# Shaping an antibody against IscR

A tyrosine sits on a helix of IscR, a bacterial helix-turn-helix transcriptional regulator, its aromatic ring standing out among many charged and polar residues. What should an antibody offer such a surface?

The target sequence is: MISTKGRYALRVMLDLAEHGNEGYIPLKDIAKRQNISDKYLESILKSLVKQKMLKGLRGKGGGYQLTRTPAEYSVGEILEVAEGSLAPVACLMKDADACPRAGQCRTLPMWKKFDSMVHDFFYGITLEDILENPEFIPEE

The starting antibody Fv is: VH: EVTLKESGPALVKPTQTLTLTCTFSGFSVTSSSFDAGWIRQPPGKALEWLANITRNDKKNYNPSLKNRLTISKDTSKNQVVLTMTNMDPVDTATYYCARGLGSFLDVWGQGTMVTVSS VL: DIQMTQSPSSLSASVGDRVTITCLASEDIGSLLAWYQQKPGKAPKLLIYAKDFLRSGVPSRFSGSGSGTDYTLTISSLQPEDFATYYCQQGRDLIMTFGGGTKVEIK

A model of the two together, with the target as the first chain:
Amino acid sequence: MISTKGRYALRVMLDLAEHGNEGYIPLKDIAKRQNISDKYLESILKSLVKQKMLKGLRGKGGGYQLTRTPAEYSVGEILEVAEGSLAPVACLMKDADACPRAGQCRTLPMWKKFDSMVHDFFYGITLEDILENPEFIPEE
Amino acid sequence: EVTLKESGPALVKPTQTLTLTCTFSGFSVTSSSFDAGWIRQPPGKALEWLANITRNDKKNYNPSLKNRLTISKDTSKNQVVLTMTNMDPVDTATYYCARGLGSFLDVWGQGTMVTVSS
Amino acid sequence: DIQMTQSPSSLSASVGDRVTITCLASEDIGSLLAWYQQKPGKAPKLLIYAKDFLRSGVPSRFSGSGSGTDYTLTISSLQPEDFATYYCQQGRDLIMTFGGGTKVEIK
């Protein structure tokens, strides 16, 4: 379940990783570089700050900054913060109600395997991987 | 499908240098998703992480052992190599290699027991 | 240096019991936490990573939870094959630290 919010969250984190070496980055600078509206970007940044993936500083000279090095962020954790879940179907979400058809669903084992493959894929990729190789495609 | 196998001496004398190799099967050390590490476990004691090496040849070491450890990869043999200097009886342990998955270790070798004794 | 304090160091339980193991990190580790199972004479096996994601093939009776510094592994209904030592592991700051382990024994 990757939407515009997830894709933009990843672009925001990459922007901060690439341009954030010298302190806090103002929202407007990120918005301009990434061509994202100020209001939508603020929503994404709030989610990332709430989950301690970024820290913010209010006032003049303030903005946003990474809390870790780029190598310490997985794509998987960024996408889960932005999307809430990486589950491919609703009944595999962590807060989902018990699936009433679990014992009779012939496709559920396939979805569980896919869910595992998706999580391993994204959690195995770091922001540093993308920054150091813009055409990065993980192998497995 | 992916397996790792440690090899090296079972017995090492104090002050000697230990060299261990980890051979990958079903996965290449040249992969763009490659990450591997070494962990040891003294008999009856907890796991202790030693070092890792990433796809970009970046290396991280346990800070308490940093001066004694060197990790590298041998792409021609599909291996990761750990060297630990100035061995002491307290270094007696089972040594594991493992493949990295982000900040975690998803495939482990079976381990090799190394005894440090005169 | 981020330290991991794992408790209890050992426990005894009956088949069918709910078992809870905790890890406390000395600093916020941002959900960069894994749980491993190790049976006697065997290598550790990754059960859970990113605090709560079960690896493929891990029974659903295992679950992980927590945030910040406090993390928990739960076995909802202990089975005979669950006798093992369990380790938590954090991976923040490009180094890894394991907890001291929890040995789970049957009564």
């Amino acid at each position: 379940m990757i939407s515009t919010k997830g894709r933009y969250a990843l672009r925001v984190m990459l922007d901060l990783a690439e341009h954030g070496n010298e302190g806090y980055i103002p929202l407007k600078d990120i918005a301009k570089r990434q061509n994202i509206s100020d209001k939508y970007l603020e929503s994404i940044l709030k989610s990332l700050v709430k989950q301690k993936m970024l820290k913010g500083l209010r006032g003049k000279g303030g903005g946003y900054q990474l809390t870790r090095t780029p190598a310490e962020y997985s794509v998987g954790e960024i996408l889960e913060v932005a999307e809430g879940s990486l589950a491919p179907v609703a009944c595999l979400m962590k807060d989902a109600d018990a699936c009433p058809r679990a014992g009779q669903c012939r496709t559920l084992p396939m979805w569980k395997k896919f869910d595992s493959m998706v999580h391993d894929f994204f959690y195995g990729i770091t922001l540093e991987d993308i920054l150091e190789n813009p055409e990065f495609i993980p192998e497995e | 499908e992916v397996t790792l196998k440690e090899s090296g001496p079972a017995l090492v004398k104090p002050t000697q240098t230990l060299t261990l190799t980890c051979t990958f099967s079903g996965f290449s050390v040249t992969s763009s998703s490659f990450d591997a590490g070494w962990i040891r476990q003294p008999p009856g004691k907890a796991l202790e992480w030693l070092a890792n090496i990433t796809r970009n040849d970046k290396k991280n070491y346990n800070p308490s052992l940093k001066n004694r450890l060197t990790i590298s990869k041998d792409t021609s043999k599909n291996q990761v190599v750990l060297t630990m200097t100035n061995m002491d009886p307290v270094d007696t342990a089972t040594y594991y290699c493992a493949r990295g998955l982000g900040s975690f270790l998803d495939v482990w070798g079976q381990g090799t027991m190394v005894t440090v004794s005169s | 240096d981020i330290q991991m304090t794992q408790s209890p160091s050992s426990l005894s339980a009956s088949v069918g019991d709910r078992v809870t193991i905790t890890c406390l990190a000395s600093e916020d580790i941002g959900s960069l936490l894994a749980w491993y199972q190790q049976k006697p004479g065997k290598a550790p096996k990754l059960l859970i990573y990113a605090k709560d994601f079960l690896r493929s093939g891990v029974p659903s009776r295992f679950s992980g939870s927590g945030s910040g510094t406090d993390y928990t592994l739960t076995i909802s209904s202990l089975q005979p094959e669950d006798f093992a030592t369990y380790y938590c592991q954090q991976g923040r700051d490009l180094i890894m630290t394991f907890g001291g382990g929890t040995k789970v024994e049957i009564k």

Every structure and binding outcome here is a computational estimate, and none has been measured. Numbering runs sequentially along each chain, not by an antibody scheme. Each design is built on, and compared with, the best so far, called the reference.

## 1. Heavy-chain position 58

Does the variant with aspartate in place of heavy-chain Lys58 show enhanced predicted affinity over the reference? No, it is greatly diminished.

This CDR-H2 lysine rests against target Glu128 and forms salt bridges with it and Glu132. The variant cannot be placed reliably, but a negative charge facing those glutamates would plausibly turn attraction into repulsion. Lysine stays.

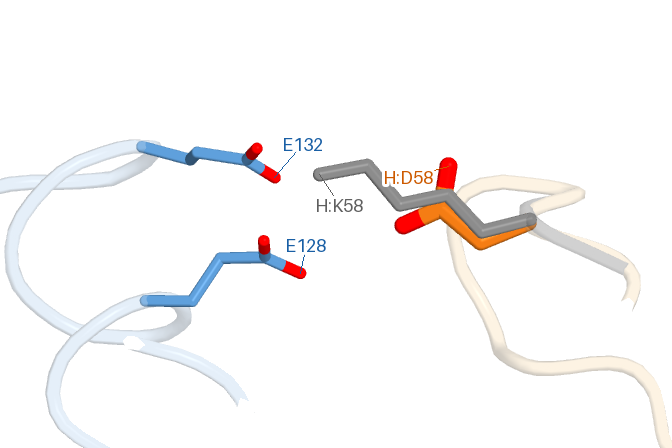
Aspartate (orange) in place of heavy-chain Lys58 (gray), laid onto the earlier pose, with target Glu128 and Glu132 in blue. In every panel, a dashed line is a polar contact in that particular model; the text counts only contacts that most of the models share.

## 2. Heavy-chain position 55 and light-chain position 53

Do lysine in place of heavy-chain Arg55 and leucine in place of light-chain Phe53 enhance modelled binding? No, they reduce it.

Heavy-chain Arg55 has no lasting target contact, whereas the phenylalanine lies against target Asp115, Ser116 and His119. Losing the ring is a tempting explanation, but the mutations come together and the variant's binding geometry is uncertain, so neither can take the blame. Both are dropped.

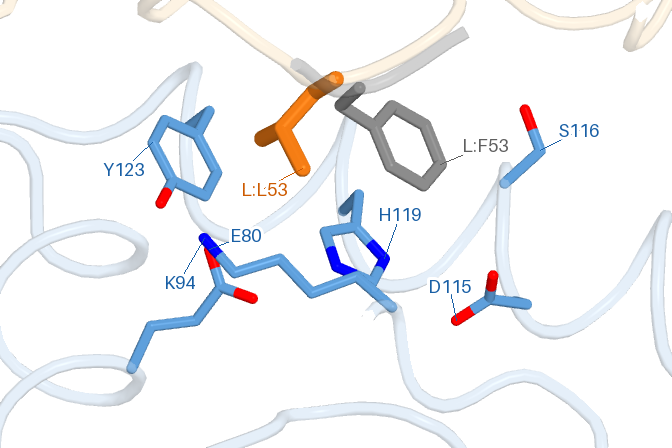
Leucine in place of light-chain Phe53, with target Asp115, Ser116 and His119.

## 3. Heavy-chain position 35

Is the antibody predicted to be a worse binder with arginine in place of heavy-chain Asp35? No, it is predicted to bind better.

The aspartate, in CDR-H1, makes no steady contact, while arginine just reaches target Thr126 and Asp129. A longer, positive side chain probably suits the nearby carboxylate. This design becomes the reference.

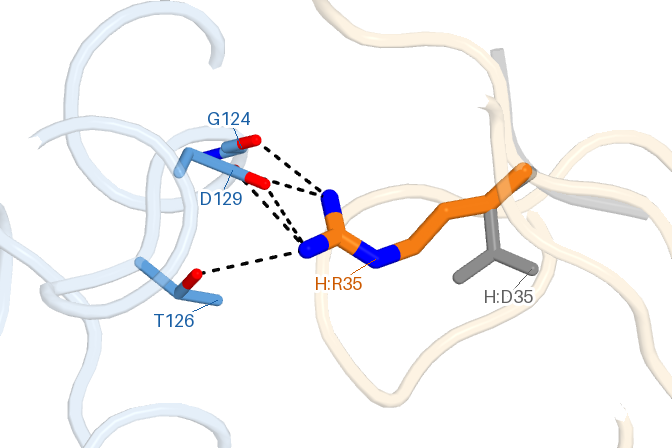
Arginine in place of heavy-chain Asp35, with target Gly124, Thr126 and Asp129.

## 4. Heavy-chain position 101

Is asparagine in place of heavy-chain Leu101 expected to increase affinity? No, a large decrease is expected.

This CDR-H3 leucine packs against target Asp120. Even charged residues have carbon surfaces to cover, and a polar amide may do that job poorly, although no dependable structure of the variant is available to show it. Leucine stays.

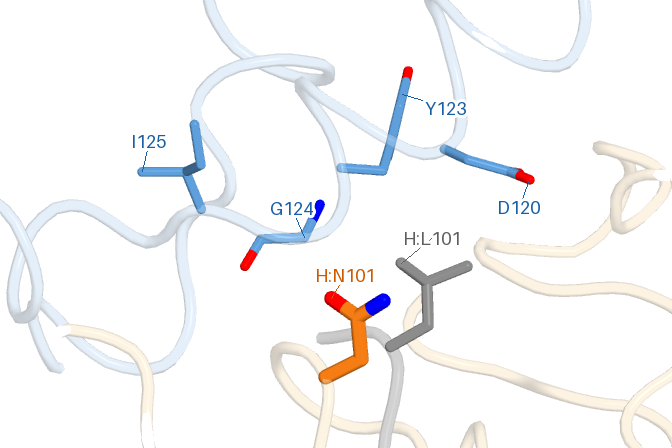
Asparagine in place of heavy-chain Leu101, with target Asp120, Tyr123 and Gly124.

## 5. Heavy-chain position 33 and light-chain position 93

With valine in place of heavy-chain Ser33 and asparagine in place of light-chain Asp93, would the modelled complex be more or less stable? More stable.

The serine grazes target Gly124, Phe136 and Glu139, and valine touches Gly124 and Ile125 just as lightly. The aspartate makes a backbone hydrogen bond to target Glu72 but brings a like charge close to it, while asparagine only brushes that residue. Relief of repulsion could explain the gain, though neither mutation is tested alone. Both are carried forward.

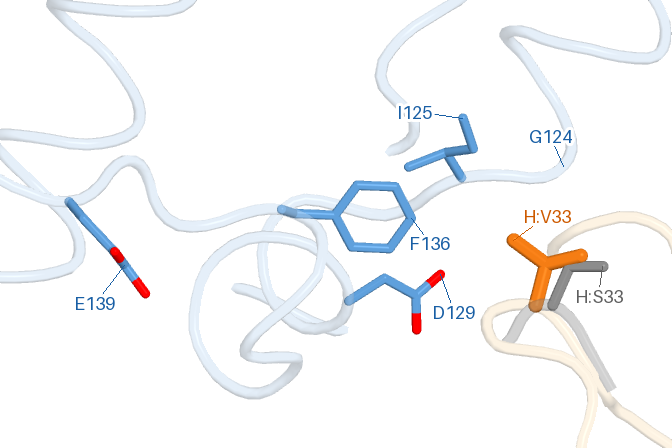
Valine in place of heavy-chain Ser33, with target Gly124, Ile125, Phe136 and Glu139.

## 6. Heavy-chain position 101 and light-chain position 50

Does the variant with lysine in place of heavy-chain Leu101 and valine in place of light-chain Ala50 show enhanced computed affinity? No, it is diminished.

The antibody shifts on the target. Position 101 trades target Asp120 for Tyr123, the helix's tyrosine, while position 50 leaves that ring for target Glu77. Heavy-chain Arg99 gains a salt bridge to target Asp120, but heavy-chain Asn56 loses its hydrogen bond to target Glu132, and light-chain Asp28 its salt bridge to target Lys52. Either mutation could drive the shift, and neither is kept.

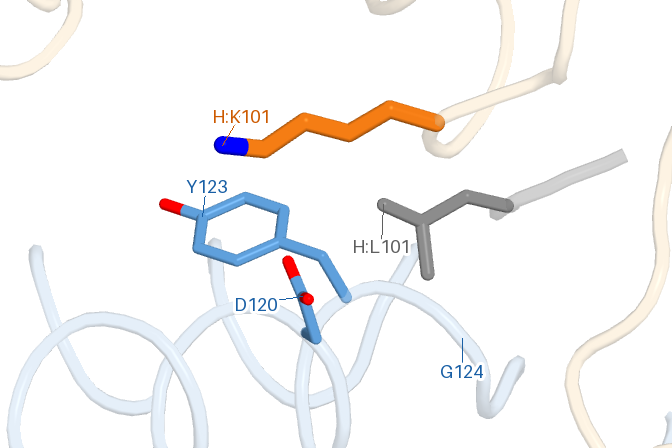
Lysine in place of heavy-chain Leu101, with target Asp120, Tyr123 and Gly124.

## 7. Light-chain position 94

Does tyrosine in place of light-chain Leu94 enhance predicted binding? No, it reduces it.

This CDR-L3 leucine nestles against target Ala71 and Glu72. Tyrosine keeps Ala71 but exchanges Glu72 for Thr69, suggesting that the larger ring fits this spot less well. Leucine remains.

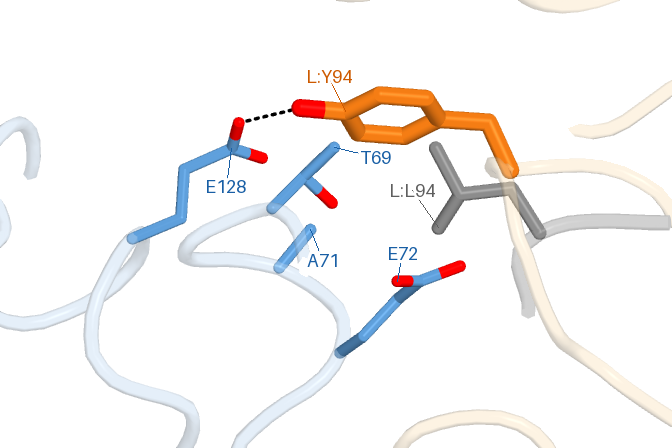
Tyrosine in place of light-chain Leu94, with target Thr69, Ala71 and Glu72.

## 8. Light-chain position 94

Is the antibody predicted to be a worse binder with lysine in place of light-chain Leu94? Yes, it is.

Lysine retains contact with target Ala71 and adds a salt bridge to Glu128. Like tyrosine, however, it gives up packing against Glu72, and light-chain Leu32 and Arg92 lose their packing on target Glu77 and Arg68, respectively. The new charge pair apparently cannot repay the lost fit, so the reference stands.

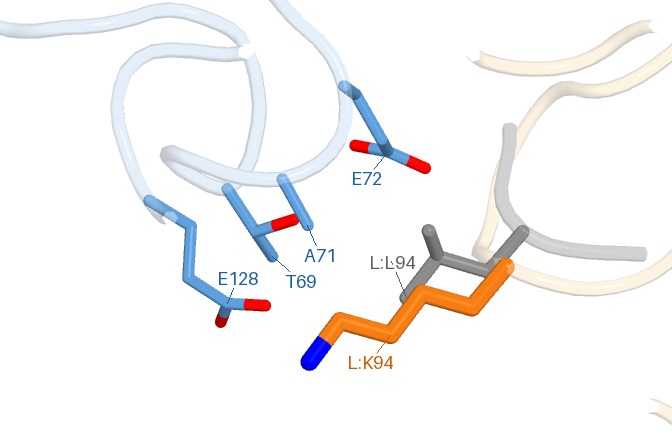
Lysine in place of light-chain Leu94, with target Ala71, Glu72 and Glu128.

## 9. Heavy-chain position 102

Is serine in place of heavy-chain Gly102 expected to increase affinity? No, a decrease is expected.

Glycine skims target Tyr123 and Gly124, and serine skims Tyr123 and Thr126. Next door, heavy-chain Leu101 moves from target Asp120 to Gly124, while light-chain Leu32 and Arg92 again lose their packing. Glycine's small size or backbone freedom may help seat the loop, and it is retained.

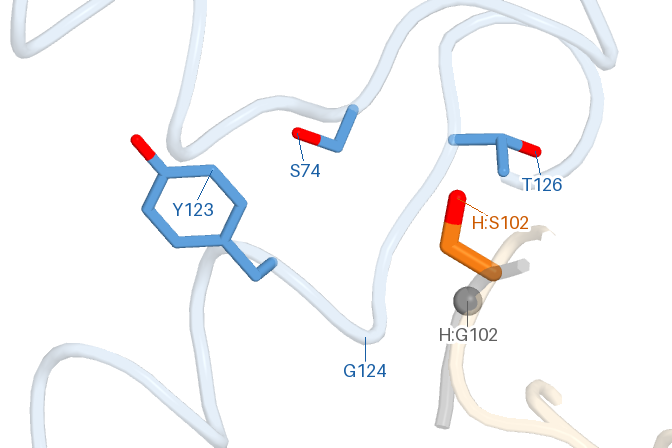
Serine in place of heavy-chain Gly102, with target Tyr123, Gly124 and Thr126.

## 10. Heavy-chain position 35 and light-chain position 93

With glutamate in place of heavy-chain Arg35 and aspartate in place of light-chain Asn93, would the computed complex be more or less stable? Far less stable.

In the current reference, the arginine hydrogen-bonds to target Thr126 and the Gly124 backbone and forms a salt bridge with Asp129. Glutamate keeps none of this. Aspartate at 93 restores the backbone hydrogen bond to target Glu72, along with the like-charge encounter. Both acids probably hurt, in unknown shares, and both are discarded.

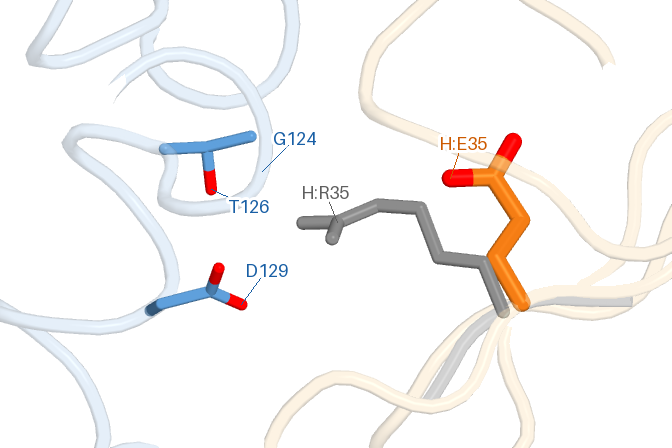
Glutamate in place of heavy-chain Arg35, with target Gly124, Thr126 and Asp129.

## 11. Light-chain position 93

Does the variant with threonine in place of light-chain Asn93 show enhanced predicted affinity? Yes, it is enhanced.

Both residues only graze target Glu72, but light-chain Leu94 now makes a backbone hydrogen bond to it, as does light-chain Asp52 to target Lys94. Threonine branches close to the backbone and may settle the loop into a more favorable shape. This design becomes the reference.

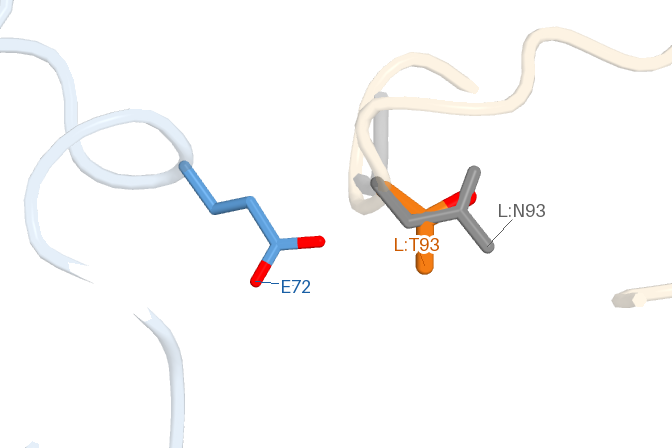
Threonine in place of light-chain Asn93, with target Glu72.

## 12. Light-chain position 53

Does isoleucine in place of light-chain Phe53 enhance modelled binding? No, it is essentially unaltered.

Isoleucine keeps target His119 and exchanges Asp115 and Ser116 for Tyr123. Meanwhile, light-chain Asp52 swaps its backbone hydrogen bond to target Lys94 for a salt bridge. The trades seem to balance, so the ring appears dispensable, though the reference keeps it.

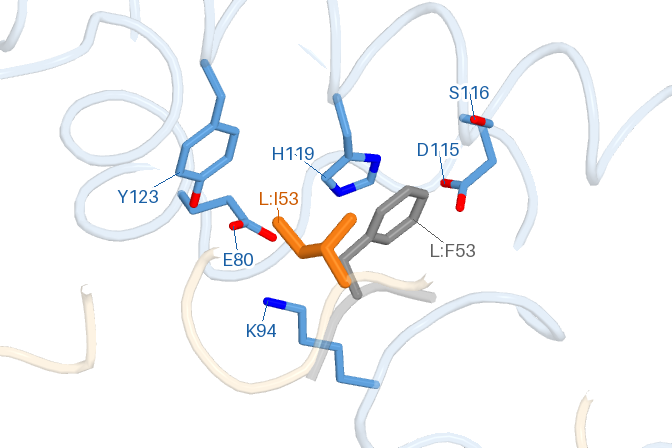
Isoleucine in place of light-chain Phe53, with target Lys94, Asp115, Ser116, His119 and Tyr123.

## 13. Heavy-chain position 33 and light-chain position 53

Is the antibody predicted to be a worse binder with arginine in place of heavy-chain Val33 and isoleucine in place of light-chain Phe53? No, the prediction is about the same.

The valine by now packs against target Phe136. Arginine instead lies against Pro138 and hydrogen-bonds to the Glu139 backbone, while isoleucine repeats its earlier contacts. Since isoleucine alone changes little, arginine seems an even trade too. Neither is adopted.

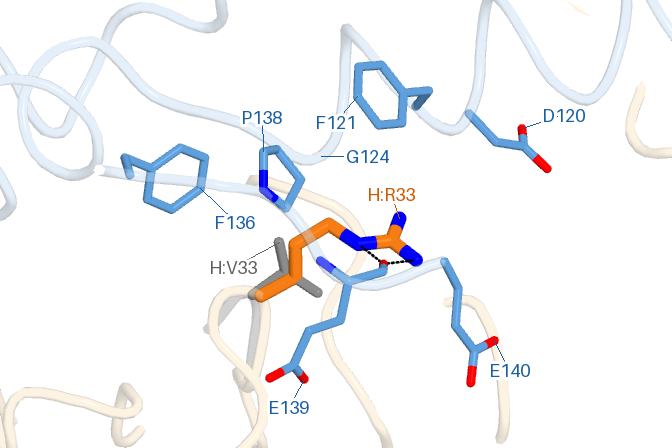
Arginine in place of heavy-chain Val33, with target Phe136, Pro138 and Glu139.

## 14. Light-chain position 56

Is asparagine in place of light-chain Ser56 expected to increase affinity? No, little change is expected.

Serine lightly touches target Ser116, and asparagine adds only a glancing contact with Lys113. Exchanging small polar residues at the rim probably matters little. Serine stays.

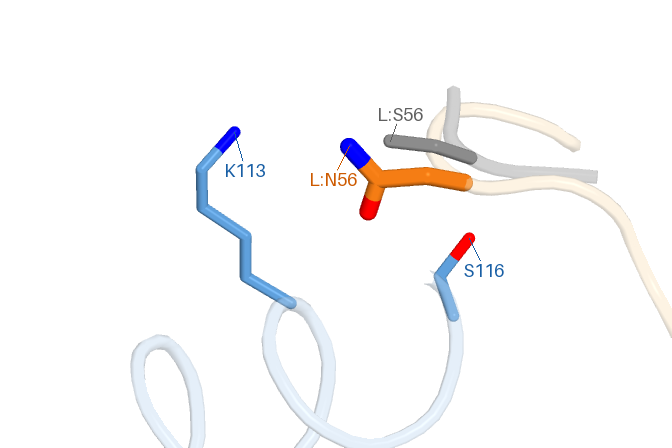
Asparagine in place of light-chain Ser56, with target Lys113 and Ser116.

## What does this target want?

Design 11 is the best overall, predicted to bind far better than the start. It carries valine in place of heavy-chain Ser33, arginine in place of heavy-chain Asp35 and threonine in place of light-chain Asp93.

Its sequence is: VH: EVTLKESGPALVKPTQTLTLTCTFSGFSVTSSVFRAGWIRQPPGKALEWLANITRNDKKNYNPSLKNRLTISKDTSKNQVVLTMTNMDPVDTATYYCARGLGSFLDVWGQGTMVTVSS VL: DIQMTQSPSSLSASVGDRVTITCLASEDIGSLLAWYQQKPGKAPKLLIYAKDFLRSGVPSRFSGSGSGTDYTLTISSLQPEDFATYYCQQGRTLIMTFGGGTKVEIK

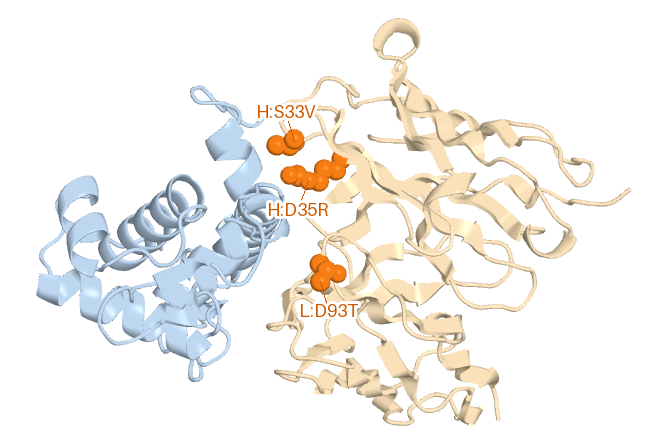
The whole final complex, with the target pale blue, the antibody pale orange and side chains that differ from the start as orange spheres.

The predictions favor positive charge at heavy-chain Arg35, facing target Asp129, and at heavy-chain Lys58, facing target Glu128 and Glu132. They favor leucine at heavy-chain 101 and light-chain 94, glycine at heavy-chain 102, and a neutral residue, preferably threonine, at light-chain 93. Light-chain Tyr49 and Arg55, never varied, engage the target helix around Asp120.

There appears to be some freedom at heavy-chain 33 and light-chain 53 and 56. What the predictions discourage is placing acids opposite the target's carboxylates, enlarging that glycine, or replacing the packing leucines with polar, charged or bulkier side chains, even for a new salt bridge.